# Minibinder variants against protease synthase and sporulation negative regulatory protein PAI 1

Target, PAI 1 from Alphaproteobacteria: MTLRPAQISDASSIAALSLEVWISTYLKRGVSPFFADYVLDTFTTSNTEKFIADPSEFVMVSQNDEGIDGYIRVSAGSKPPVNGCSDLQIATFYVQPRHHGKGIGSRLLDAAFGHCRATQADTVWLTTNAENASAIAFYLRKGFEHVGETHFRIGTESYLNNVYSYRLN

Starting binder: SAAYNNNIDAPFDNSPERRKAMAEFFLELYRRYLRQGAGSADGRRRLRILKSLFDEYAEVNPELQAQMAALL

Here is the predicted structure of the unmutated complex.
Amino acid sequence: MTLRPAQISDASSIAALSLEVWISTYLKRGVSPFFADYVLDTFTTSNTEKFIADPSEFVMVSQNDEGIDGYIRVSAGSKPPVNGCSDLQIATFYVQPRHHGKGIGSRLLDAAFGHCRATQADTVWLTTNAENASAIAFYLRKGFEHVGETHFRIGTESYLNNVYSYRLN
Amino acid sequence: SAAYNNNIDAPFDNSPERRKAMAEFFLELYRRYLRQGAGSADGRRRLRILKSLFDEYAEVNPELQAQMAALL
């Protein structure tokens, strides 16, 4: 297992991993046409190439002998949904479900913290679905604080998300 | 865009029912993407990715494997 910066040639693998991880979060609720269309339009090779190439994005991948099994994306200039957070967001933080419990998430998060500290920002924030108990437990164990709530919307549907912030210094 | 940060350190739900549900969803995505067109190199790449994800979850489900094979 090797951590390295993402390359443009990783874009299709990252998009595929994102589809798997994102769908696994929502499958318990069924699949609406808007939900399916959102996924197909969001997690594309083209969209992924764009954020890998963007200088305001920090993208780190975890690689095993067969491919990419996780990645973390940190976006600068991302307006937080609550007061008291910096504009530095962990926008995406995915580990392939088959590879959970192997410390991949912790290593990716440590790499992201190293990047964030180098920017001299005071905090980094993220959102996660309020029903994602396992992710919430992970973030709280890592020292994130619950600082508020926001909503994620797909068409007319709205999903409550918690906002977490990590103090870097 | 809104990002859902998934659970990083919890055990994967590897139940037969969960695996089947994932395979069914990737098969449905494959069907939808096929209807939108497979003529471009990008479209063909997306179909290959969806099939690979389907295969990950459908390895012990011959009925779903037959449905995918009928689309190839």

All structures and binding outcomes given here were predicted by computation, and none was measured.

Round 1. N7Y left predicted affinity about level with the starting design, which served as the reference. In the binder's N-terminal loop, N7 had rested against target S134 and A135, with a backbone hydrogen bond to H100. The tyrosine instead lay against target F93 and F138 and bonded to F93 backbone to backbone. Binder A3 and N5 lost packing, which may have offset the new contacts.

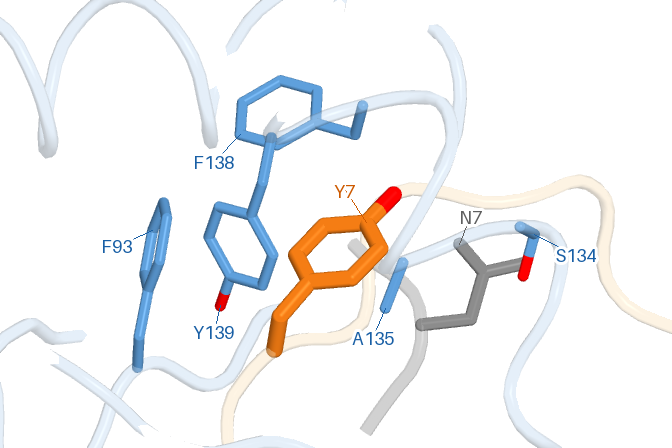
N7Y near target F93, S134, A135 and F138, with the old binder laid onto the new pose, the old side chain gray, the new one orange and target residues blue. Dashes in these pictures mark polar contacts in a single prediction; the description keeps to bonds found in a majority of the models.

Round 2. L29F was predicted to neither strengthen nor weaken binding appreciably. In the binder's first helix, the leucine had sat against target A36 and L40. The phenylalanine could not be placed reliably, so it was unclear how the larger ring was accommodated. Leucine stayed.

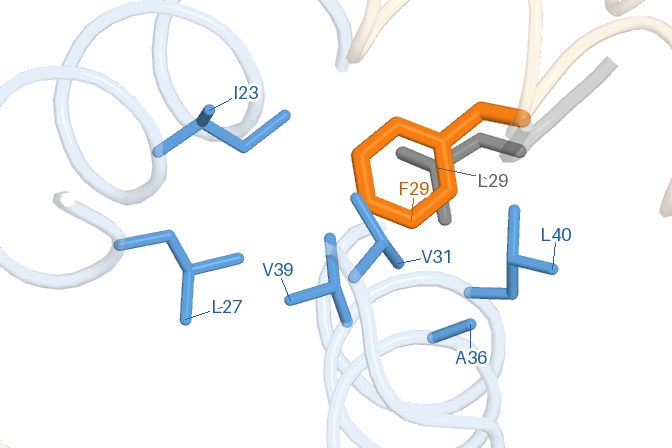
L29F with target I23, A36, V39 and L40.

Round 3. With S1M, predicted affinity was essentially unchanged. The serine at the binder's N-terminus had only grazed target Y38, and the position of the methionine was uncertain. There was probably little to lose at this end of the chain, and the change was not kept.

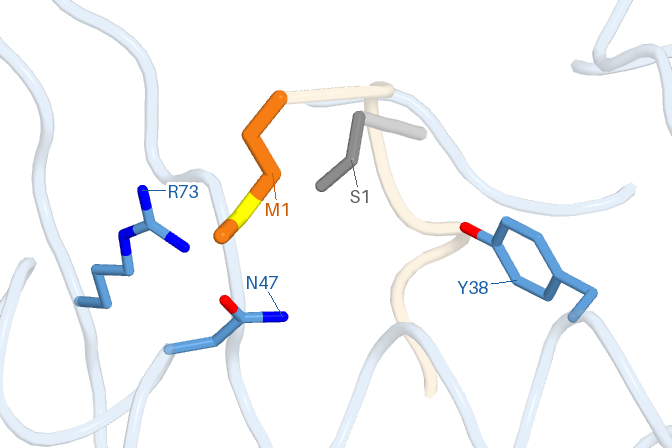
S1M laid onto the earlier design's pose, with target Y38, N47 and R73.

Round 4. R45S raised predicted affinity and became the reference. In the binder's second helix, the arginine had made only glancing contact with target S12 and T45, whereas the serine hydrogen-bonded to T45. A short hydroxyl side chain plausibly suited this polar spot better than a long, flexible, charged one. The gain came even though binder A3 lost contact with target A91, and binder Y4 with target Y26 and Y94.

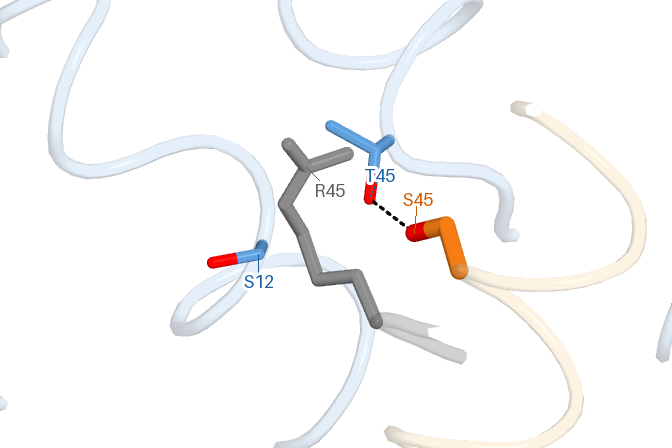
R45S beside target S12 and T45.

Round 5. M22A was predicted to weaken binding and was dropped. From the first helix, the methionine had reached target I23, S24 and L27. The alanine had no dependable placement, but a methyl group could hardly cover the same largely nonpolar patch, so lost packing was the likely cause.

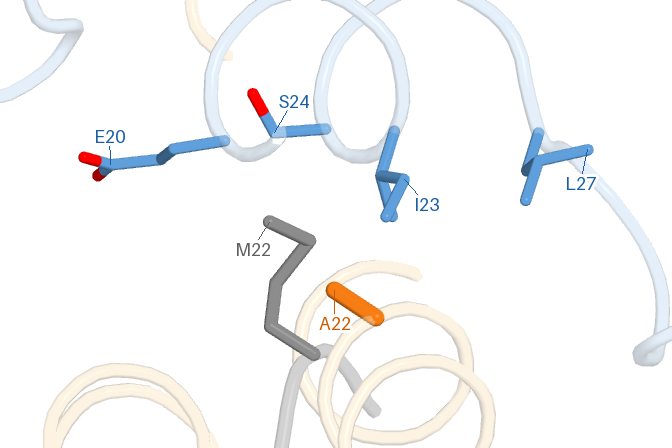
M22A with target I23, S24 and L27.

Round 6. I8V was about equal to the reference by the score. The loop isoleucine had touched target F138 and shared a backbone hydrogen bond with G101. Valine gave up that bond and nestled among target F93, Y94, V95 and F138, while binder Y4 and A10 picked up contacts. The added contacts brought no clear benefit, and isoleucine was retained.

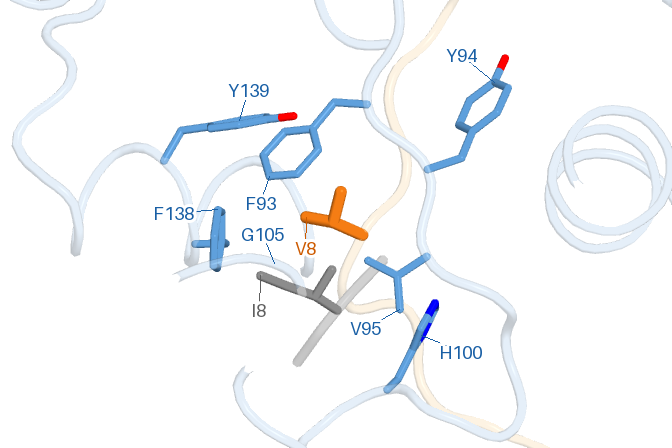
I8V among target F93, Y94, V95 and F138.

Round 7. With I8P+E56Y, predicted affinity rose sharply, and the pair entered the reference. Loop P8 lacked the isoleucine's backbone bond to target G101 but packed against F93, V95 and G105 as well as F138. In the second helix, Y56 still leaned on target R98, without the glutamate's salt bridge. Binder Y4 regained target Y26 and Y94, and binder N5 added a hydrogen bond to the backbone of target I90. Proline may have stiffened the loop in a favorable shape, and an aromatic ring can lie well against arginine, but neither change was tested alone.

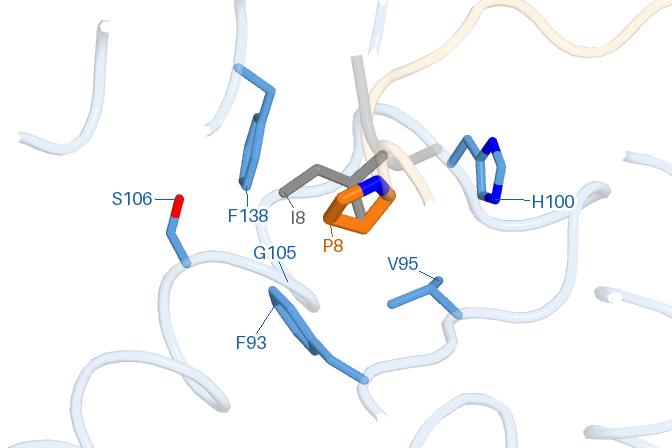
I8P among target F93, V95, G105 and F138.

Round 8. Y33A was expected to enhance affinity and was carried forward. The first-helix tyrosine had pressed against target L40, which the alanine scarcely reached. New packing appeared between binder L29 and target V39, binder R32 and target A36, and binder D42 and target S46. Removing the bulky ring may have let both helices settle more closely onto the target.

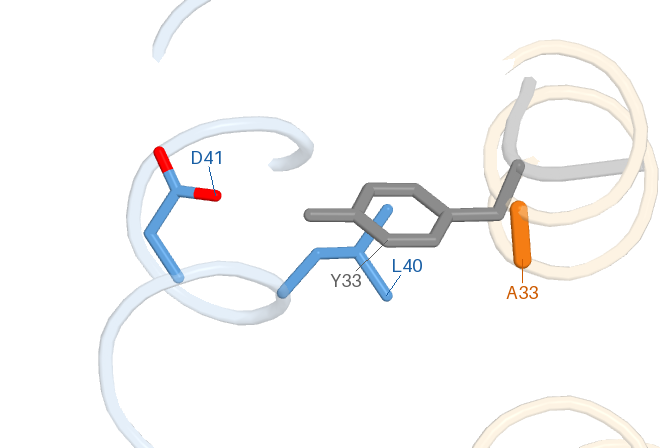
Y33A next to target L40 and D41.

Round 9. A21M made little difference to predicted affinity. The first-helix alanine had just brushed target L27, while the methionine extended to target K28 and R29. Hydrogen bonds from binder N6 to target N132 and from binder D42 to target S46 disappeared, possibly cancelling the extra packing. The reference stood.

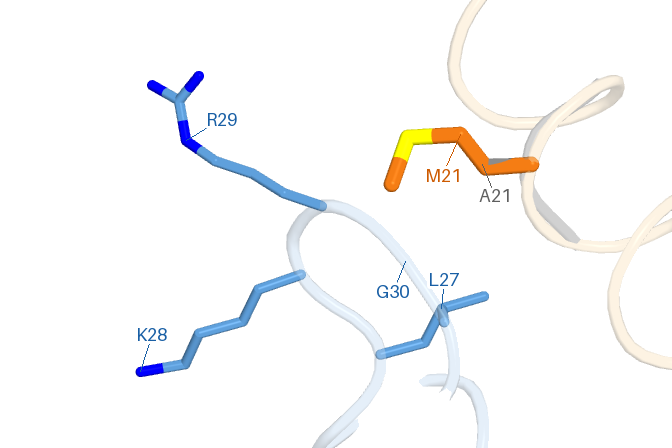
A21M with target L27, K28 and R29.

Round 10. Predicted affinity held steady with F12Y, which was not adopted. Both rings lay against target P97 and R98 from the binder's loop. The added hydroxyl found no hydrogen-bond partner on the target, suggesting that the ring common to both residues supplied the contact.

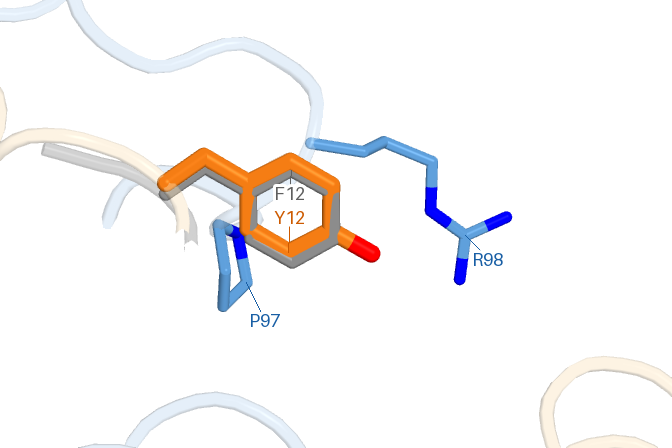
F12Y beside target P97 and R98.

Round 11. A21S was comparable to the reference by the score. Like alanine, serine only skimmed target L27, and the bond from binder N6 to target N132 was again lost. Together with A21M, this suggested a tolerant position at the rim of the interface. Alanine remained.

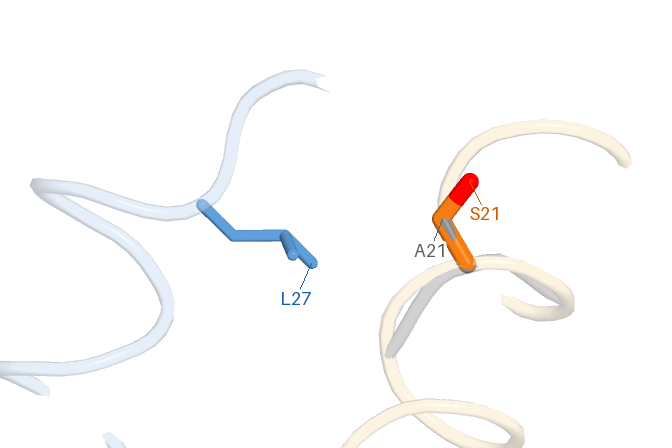
A21S next to target L27.

Round 12. Predicted affinity fell with D9T+R18I, and the pair was set aside. Loop D9 had hydrogen-bonded to the backbone of target G101, and first-helix R18 to that of target S24. The replacements kept their respective packing against target F138 and L27 but made neither bond. Binder N6 also lost its hold on target T25 and N132. The missing polar contacts probably mattered, though the cost could not be divided between the changes.

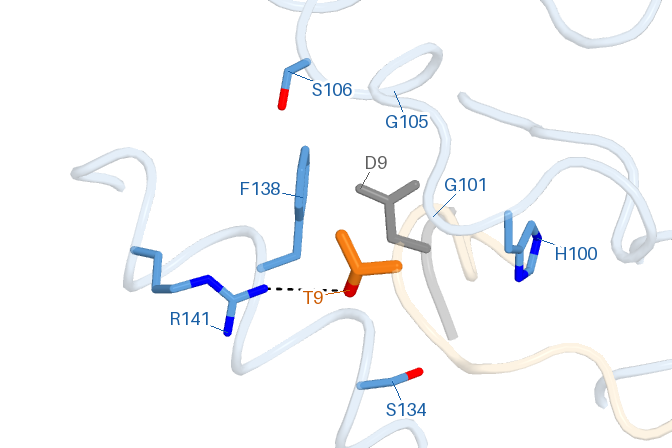
D9T with target G101, F138 and R141.

Round 13. A10L+S45L was predicted to weaken binding severely and was rejected. The backbone of loop A10 had bonded to target H100, whereas L10 made only faint contact with H100, G101 and S134. Binder L45 packed against target S12 and T45 but had no hydroxyl to bond with T45. Binder N5 lost its hydrogen bonds to target I90, T127 and T128, and new polar contacts from binder N5, P8 and D9 evidently did not compensate. Either leucine, or both, may have been too bulky for its site.

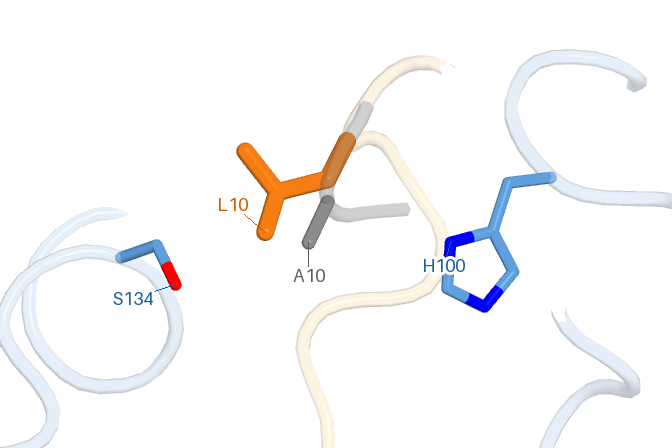
A10L near target H100 and S134.

Round 14. N6Q gave much the same predicted affinity as the reference. The loop asparagine had hydrogen-bonded to target T25 and N132 and, through its backbone, to Y139. Glutamine kept the T25 and Y139 bonds and traded N132 for the backbone of target V21, where its packing also shifted. The longer amide seemed an even exchange and was not retained.

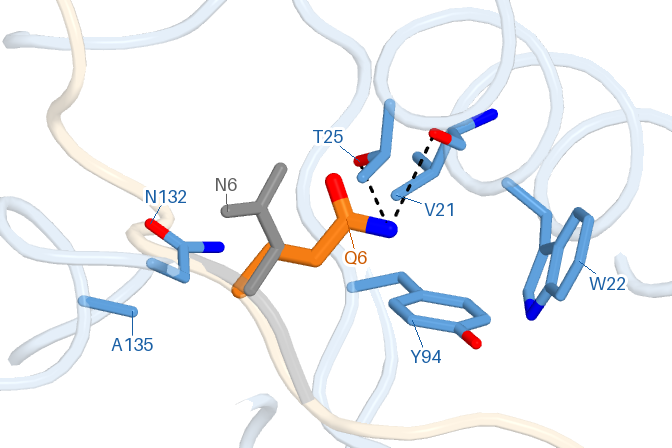
N6Q among target V21, T25 and N132.

Round 15. A3Q+R32L was neither superior nor inferior by the score, so the reference was unchanged. Loop position 3 hardly engaged the target with either side chain. In the first helix, R32 had lain against target P33 and A36 and formed a salt bridge with D37, while leucine turned to L40. Binder P8 gained a backbone bond with target G101, and binder N6 lost target T25 and N132. The salt bridge appeared replaceable, at least in this combination.

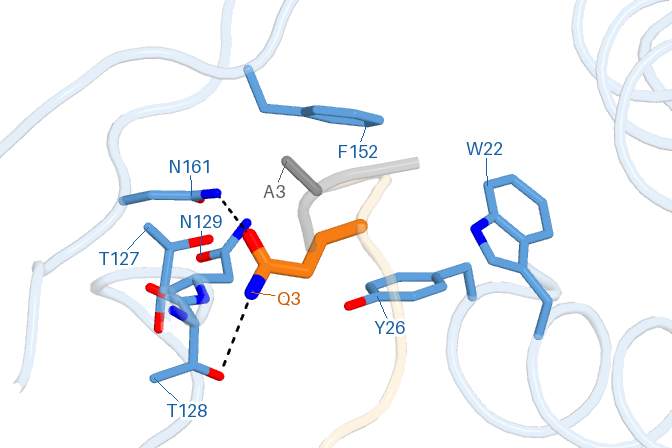
A3Q, with the old binder laid onto the new pose, near target T127, T128, F152 and N161.

Round 16. S1D+I49L was expected to reduce affinity and was discarded. The N-terminal aspartate packed against target F152, which serine had merely grazed. In the second helix, leucine met target S12 and A16 just as isoleucine had. These local contacts did not explain the decline. Binder N6 lost contacts with target T25 and N132, and binder D42 a bond to target S46, but similar losses had been tolerated in round 9.

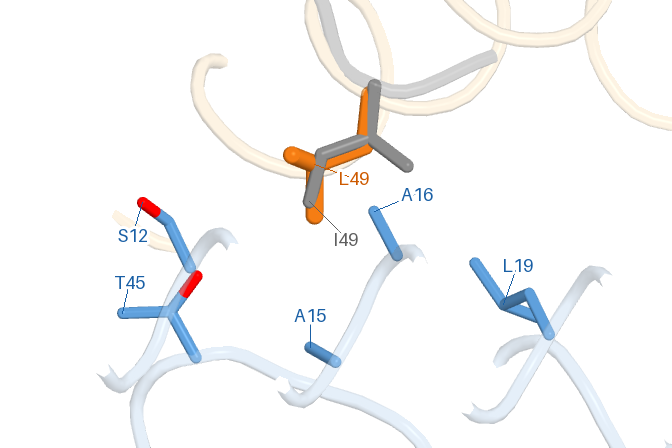
I49L with target S12, A15, A16 and L19.

Round 17. F12Y+F25G left predicted affinity roughly where it was and was not taken forward. Loop Y12 again preserved the contacts with target P97 and R98. First-helix F25 had covered target I23, L27 and V31, whereas glycine barely reached the latter two. Since F12Y alone had been neutral, the ring at position 25 seemed dispensable, which its contacts would not have suggested.

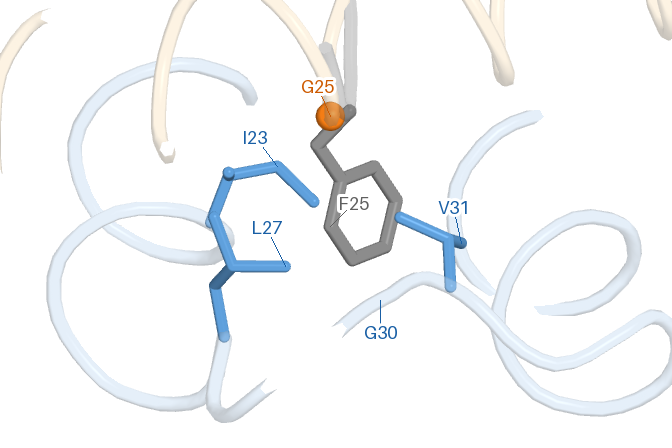
F25G with target I23, L27 and V31.

The best design overall was the reference set in round 8, I8P+Y33A+R45S+E56Y. Its predicted affinity was far higher than that of the start, and its interface was modelled with confidence.

Final binder: SAAYNNNPDAPFDNSPERRKAMAEFFLELYRRALRQGAGSADGRSRLRILKSLFDYYAEVNPELQAQMAALL

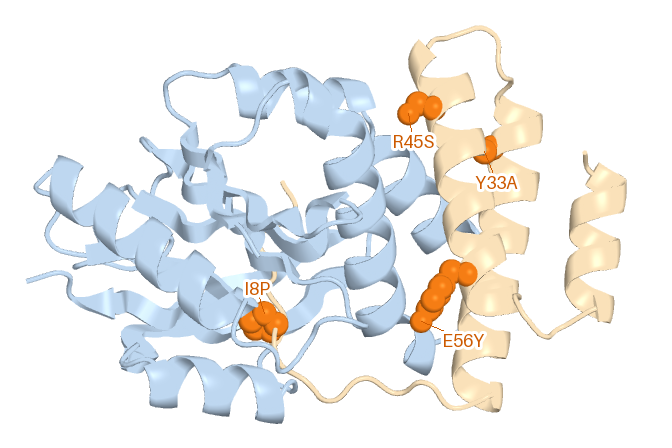
The whole final complex, with the target pale blue, the binder pale orange and the side chains that differ from the start as orange spheres.

For this target, the predictions favored a loop rich in hydrogen bonds, supported by two closely seated helices. In the loop, aromatic Y4 packed against target W22, Y26 and F152, and the N5 amide bonded to the target backbone at I90, F93 and T127. Either amide served at binder position 6, and either phenylalanine or tyrosine at 12. Proline at 8, in the hydrophobic site formed by target F93, V95 and F138, was favored jointly with tyrosine at 56 against target R98.

On the first helix, the predictions preferred a long nonpolar side chain at 22, facing target I23 and L27, and a small one at 33, near target L40. Hydrophobic leucine or phenylalanine served at 29. On the second helix they favored a small hydrogen-bonding residue at 45, opposite target T45, with binder I49, L53 and Y57 continuing the interface along target S12, A16 and E20.

The changes to avoid, as modelled, were trimming binder M22 to alanine, placing leucines at 10 and 45 together, removing the backbone-binding side chains of D9 and R18 together, and S1D+I49L. Binder positions 7, 21, 25 and 32 tolerated the substitutions tried without benefiting from them, and added contacts alone were a poor guide to higher predicted affinity.